Nanobody designs against a DUF3168 domain-containing protein

The surface this nanobody covers on its target, a DUF3168 domain-containing protein from Caldiarchaeum subterraneum, is made mostly of beta strands. It offers aromatic and aliphatic side chains to lean on, along with polar groups that can form hydrogen bonds.

Target: MTWLTSLVEQLVQTIRGEAGIPVYVGWRPATTLPMATLQIRNCEITPLDLSANIHLITADVQIDFWHSSAKACDETVEKTLAALEQARGSLGIFFLGVEGLADVGDEKAFRKMLLLRLKTVK

Starting nanobody: QVQLQESGGGLVQAGGSLRLSCAASGTISDFVLFGWYRQAPGKERELVAGINSNGSTHYADSVKSRFTISRDNAKNTVYLQMNSLKPEDTAVYYCAAITADSNEWKYWGQGTQVTVSS

Structure prediction before any mutation:
């Protein structure tokens, strides 16, 4: 499923470029600060036409952010949301919604978990 | 509740044009994708054109360059401009919509007949 790999890579590059932090695919414990991880929690694929290769993709994306202060973590989340909104056209994303944003306890860092839902056609 | 109502179908000579309209009623959810489907007698229903909430469009190869989908958010209406019509375009045309909280075409119009004579 090469379009999923491409979507993930584009999301990661967008976040790295605009928030200026390392971003890794798949959850991993924070070893350096700042950093983020990106996971596809769910991906639903709906055919829009039986004879054409056109599909509606709905993806639930989790992005976790670790930073040295709560303010810097919050700023990184805000930059990420702004970057994704600006890149929607070039990414082919016609719907982007925040499903949740929560502080998560961490012994050594400030951590925020961002849950997004996006829709695209491939 | 969401309702879709098509209009603008009819009989037209080959080479002619028609403009279909799909008026959406209801305010409970945001529409994020609209589509026009068609079904000719004895054939499977096929997607003709789609338009996303950000204005991006999608077309079946058989209608590309001849049909144009557009939307007017102020009127809550989606259009299909059909130019250079062919007898093969004869079908019942249906409007459909997907909302932000759905991953399927849950809302359909009643259909409008388009007949292209040679």

Residues are numbered sequentially along each chain, without an antibody numbering scheme. Every structure described here, and every gain, loss or lack of change, is computed rather than measured.

At the start, the binder's CDR1 and CDR2 loops gather around target F94, its CDR3 reaches target E44, T46, L56 and K119, among others, and its framework meets target L48 and D49. Each design is made from the best one so far, called the parent, and is compared with it.

Problem 1. What does the swap S102V in the binder's CDR3 do?

Solution. It is predicted to be deleterious. In the parent, the backbone of S102 hydrogen-bonds to target K119, whereas the valine design cannot be placed reliably on the target. A branched side chain may disfavor the loop shape that this bond needs. The parent stays.

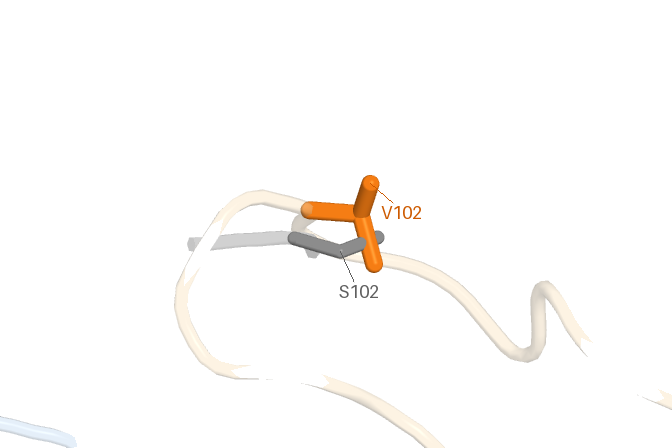
S102V is overlaid on the parent's pose, with the old side chain gray and the new one orange; target residues, blue in close-ups, are too distant to be drawn here. Dashes in these pictures mark polar contacts in a single prediction; the description keeps to bonds found in a majority of the models.

Problem 2. How does aspartate fare at the same position, as S102D?

Solution. Predicted binding is weaker. No dependable binding arrangement emerges, so the fate of the backbone bond to target K119 is unknown. An acid near a lysine might seem attractive, but the two swaps together suggest that small, neutral serine suits this loop. S102 is retained.

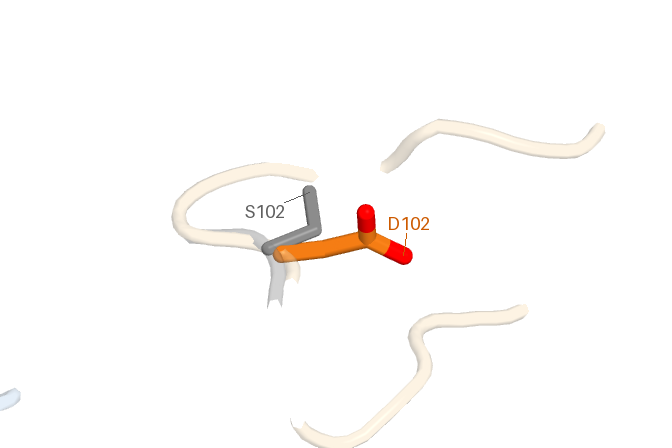
S102D is shown on the parent's pose, with no target residue near enough to draw.

Problem 3. What follows from combining N54D in CDR2 with I98L in CDR3?

Solution. The pair is predicted to be harmful and is dropped. In the parent, binder N54 rests against target F94 and binder I98 against target L56, but the new design's placement is uncertain. One swap adds a charge and the other moves a hydrophobic branch, and this design alone cannot separate their effects.

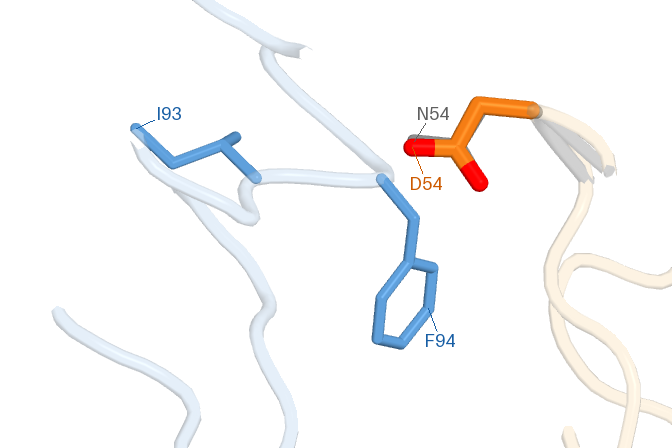
N54D is laid onto the parent's pose beside target I93 and F94.

Problem 4. What does N54D do alone?

Solution. It is predicted to be beneficial, and this design becomes the parent. Aspartate has nearly the shape of asparagine and keeps the contact with target F94, while binder L47 loses its backbone hydrogen bond to target D49. These contacts do not explain the gain. The result does point to I98L as the liability in the previous pair, perhaps because isoleucine fits target L56 better.

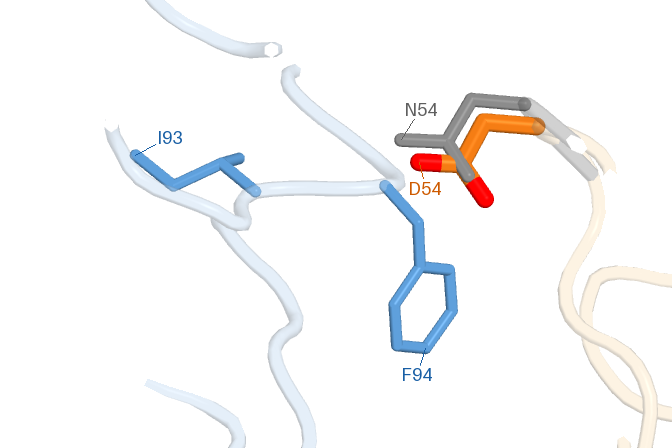
N54D appears next to target I93 and F94.

Problem 5. How does the new parent respond to D54Y in CDR2 plus N103H in CDR3?

Solution. Predicted binding is much weaker, and neither swap is kept. Binder D54 lies against target F94, while binder N103 hydrogen-bonds to target E44, T58 and K119 and makes a backbone bond to target T46. The altered design has no trustworthy pose. Histidine may fit that polar network poorly, or tyrosine may be too large for its site.

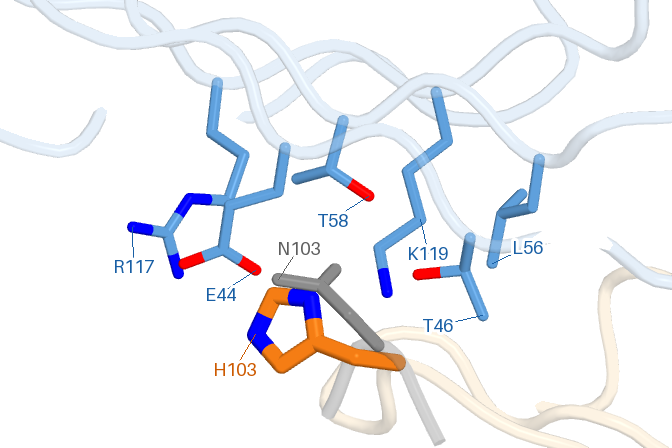
N103H is shown among target E44, T46, L56, T58, R117 and K119.

Problem 6. What is the effect of D54W in the binder?

Solution. It is predicted to be severely damaging, so D54 stays. Tryptophan could in principle stack on target F94, which the aspartate touches, yet no convincing complex results. The large ring may lack room, and losing the negative charge may also matter.

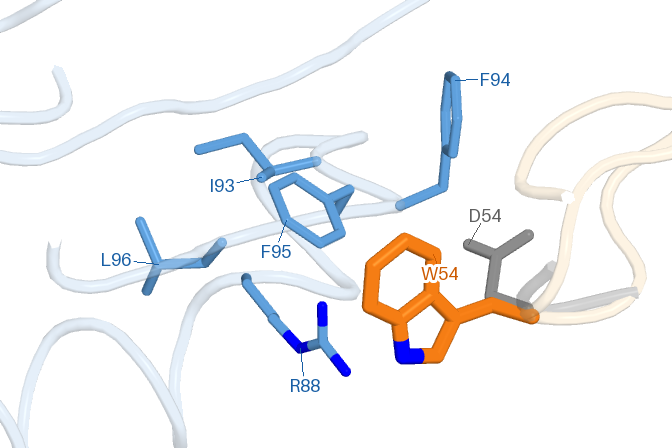
D54W is superimposed on the parent's pose near target R88, I93, F94, F95 and L96.

Problem 7. What happens with H58Y in the binder's CDR2?

Solution. The swap is predicted to be neutral, and the parent is unchanged. Histidine and tyrosine both sit against target V121. The site appears to accept a larger ring, though tyrosine finds no new partner there.

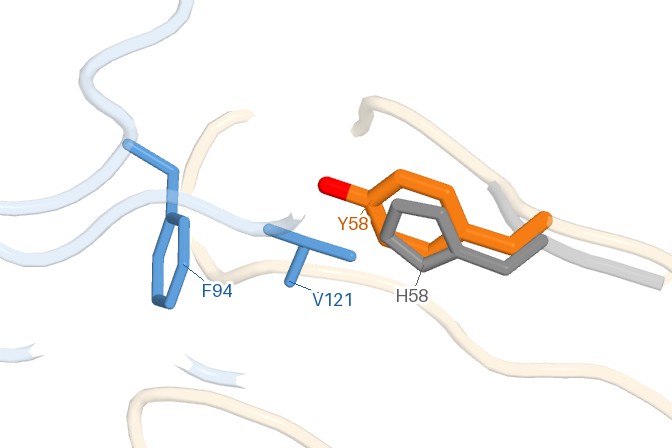
H58Y is drawn with target F94 and V121.

Problem 8. What comes of pairing D54Y with Y59R, both in CDR2?

Solution. The pair is predicted to be strongly deleterious and is discarded. In the parent, D54 contacts target F94 and Y59 only grazes target I54; afterward, the binder's position is unresolved. Y59R may contribute, but every design with an aromatic residue at binder position 54 has fared badly, which casts suspicion on D54Y.

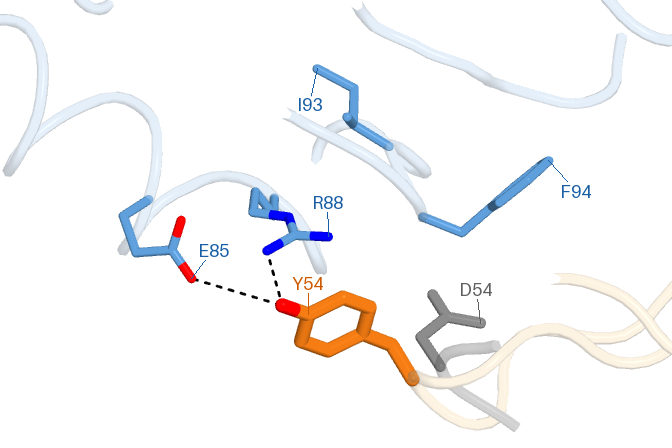
D54Y is shown with target E85, R88, I93 and F94.

Problem 9. What about a smaller hydrophobic residue there, with D54V?

Solution. Predicted binding is again far weaker, and D54 remains. The parent's contact with target F94 gives way to an uncertain placement. Since valine is compact, bulk alone is unlikely to explain the losses at this position. Polarity, charge or the turn geometry that aspartate and asparagine allow may be what counts.

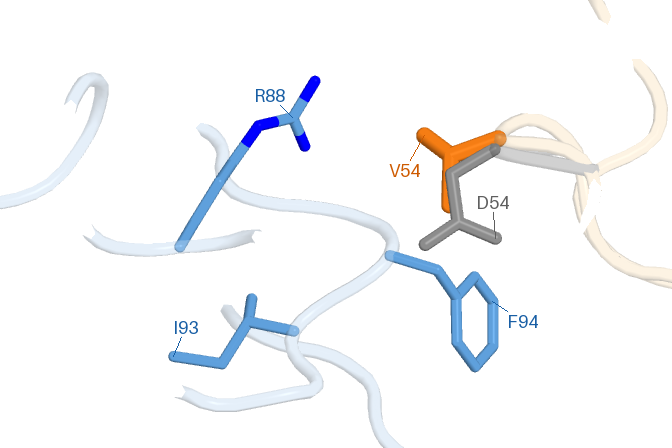
D54V is set onto the parent's pose by target R88, I93 and F94.

Problem 10. How does a design with V32F in CDR1 and A100Y in CDR3 compare?

Solution. It is predicted to be very harmful and is not carried forward. Binder V32 nestles against target F94, F95 and K119, and binder A100 touches target F95 and makes a backbone hydrogen bond to target K119. With both enlarged, no reliable pose is found. The rings plausibly crowd the same patch, though either could be responsible.

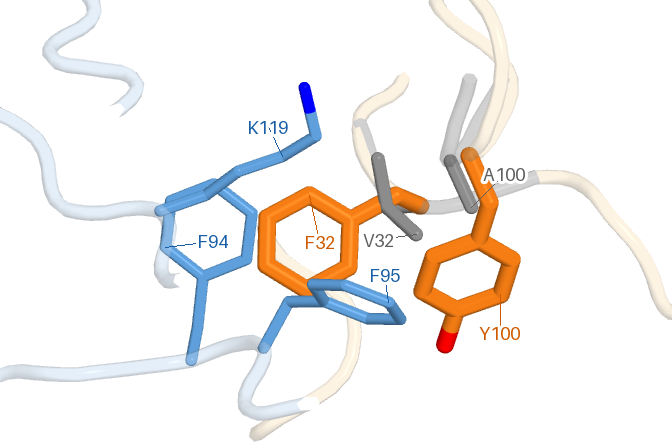
V32F and A100Y are overlaid on the parent's pose with target F94, F95 and K119.

Problem 11. What do A100L and S102D do together in CDR3?

Solution. They are predicted to be highly damaging, so the parent stands. Both original residues make backbone hydrogen bonds to target K119, and the new design is placed too uncertainly to assign contacts. S102D was already unfavorable alone in the starting design. Leucine may add crowding near target F95, but its share is not isolated.

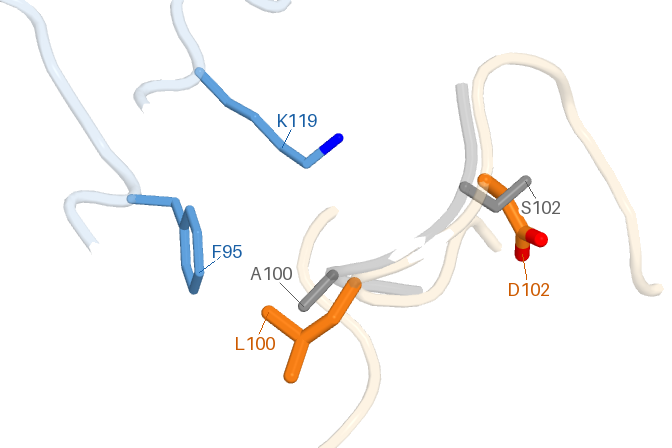
A100L and S102D appear on the parent's pose beside target F95 and K119.

Problem 12. What results from S53G in CDR2 with N103P in CDR3?

Solution. Predicted binding is much weaker, and both swaps are dropped. Binder S53 hydrogen-bonds to the backbone of target F94, and binder N103 ties into target E44, T46, T58 and K119. The new design settles into no clear pose. Glycine removes a hydroxyl, while proline removes both the side-chain amide and the backbone NH, so either could break the polar attachments.

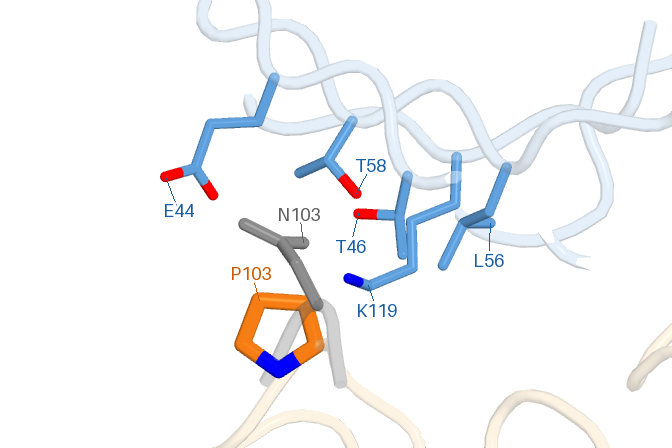
N103P is laid onto the parent's pose among target E44, T46, L56, T58 and K119.

Problem 13. How does N52L in CDR2 turn out?

Solution. It is predicted to be deleterious, leaving the parent in place. Binder N52 leans on target F94, and although leucine is a natural partner for an aromatic ring, the design yields no well-defined complex. The loop may need a more compact or more polar residue here.

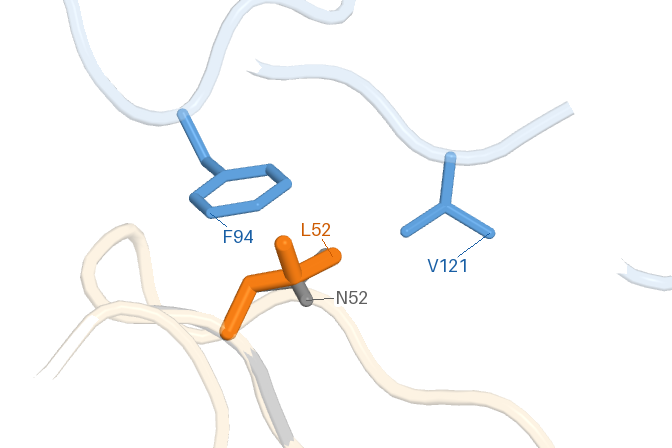
N52L is shown on the parent's pose near target F94 and V121.

Problem 14. What is the outcome of H58F in CDR2 with E104Y in CDR3?

Solution. The pair is predicted to be advantageous, and both swaps enter the parent. Where histidine met only target V121, binder F58 reaches target L48, I54 and V121, although binder L33 loses its contact with target L48. Neither glutamate nor tyrosine at binder position 104 touches the target consistently. A nonpolar ring filling an aliphatic patch is a plausible explanation, and the hydroxyl may be why H58Y brought no gain. Still, H58F is not tested alone, and E104Y could act indirectly.

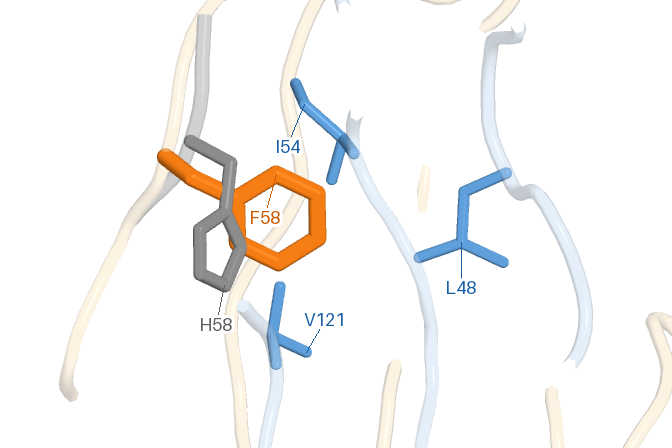
H58F is drawn with target L48, I54 and V121.

Problem 15. What do V32I in CDR1 and A100R in CDR3 do to this parent?

Solution. They are predicted to be harmful and are not adopted. Binder I32 keeps valine's contacts with target F94 and K119 but loses target F95. Binder R100 merely brushes target F95 and K119, giving up alanine's packing and backbone hydrogen bond, and binder S102 also loses its backbone bond to target K119. A long, positive side chain beside that lysine may push the loop away, though V32I could share the blame.

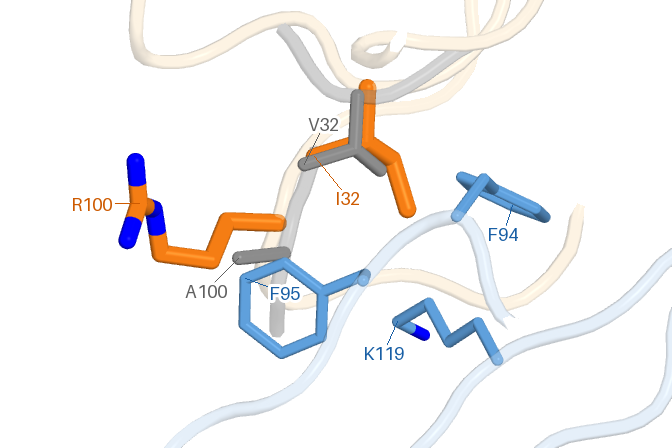
V32I and A100R are shown with target F94, F95 and K119.

Problem 16. What does N52D in CDR2 do?

Solution. Predicted binding is stronger, and the swap is kept. Binder D52 rests on target F94 just as asparagine did. The new contacts arise elsewhere: binder L33 meets target V121, and binder D54 forms a salt bridge with target R88. Unlike leucine, aspartate preserves a short polar side chain, and it may shift the loop enough to position its neighbors better.

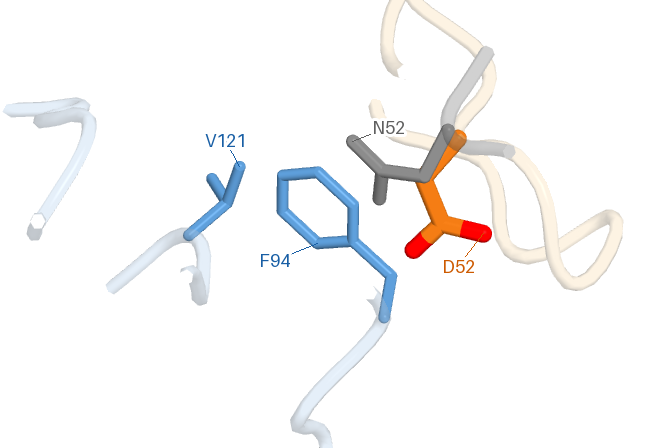
N52D appears beside target F94 and V121.

This last design is the best overall, carrying N52D, N54D, H58F and E104Y. Its predicted binding is far stronger than that of the starting nanobody, and its interface is modelled with moderate confidence.

Final nanobody: QVQLQESGGGLVQAGGSLRLSCAASGTISDFVLFGWYRQAPGKERELVAGIDSDGSTFYADSVKSRFTISRDNAKNTVYLQMNSLKPEDTAVYYCAAITADSNYWKYWGQGTQVTVSS

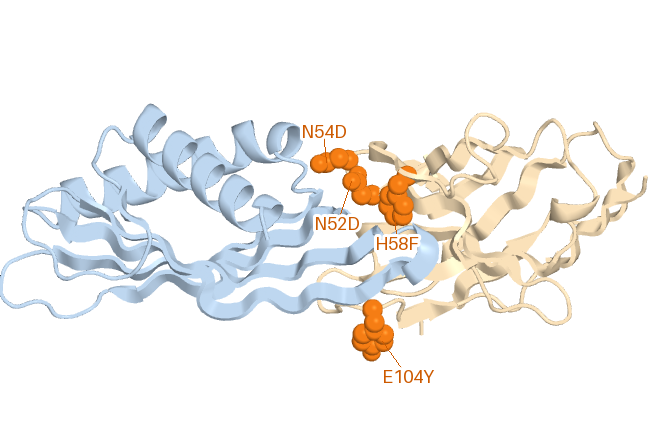
The whole final complex shows the target in pale blue and the binder in pale orange, with side chains that differ from the start as orange spheres.

For this target, the predictions favor short polar binder residues around target F94: aspartate at 52, serine at 53 to bond with the target backbone, and aspartate at 54 within reach of target R88. They favor phenylalanine at binder position 58 against target L48, I54 and V121, with the caveat that it arrives together with E104Y. Binder V32, L33, I98 and W105 supply further hydrophobic contact, while framework Y37 and L47 hold target L48 and D49. In CDR3, the predictions favor keeping A100 and S102 small for their backbone bonds to target K119, and keeping N103 for its network with target E44, T46, T58 and K119.

The predictions argue against hydrophobic residues at binder positions 52 and 54, despite the neighboring target phenylalanine, and against valine or aspartate at binder position 102. On the less direct evidence of paired swaps, they also discourage I98L, enlarging binder positions 32 and 100, and replacing binder S53 or N103.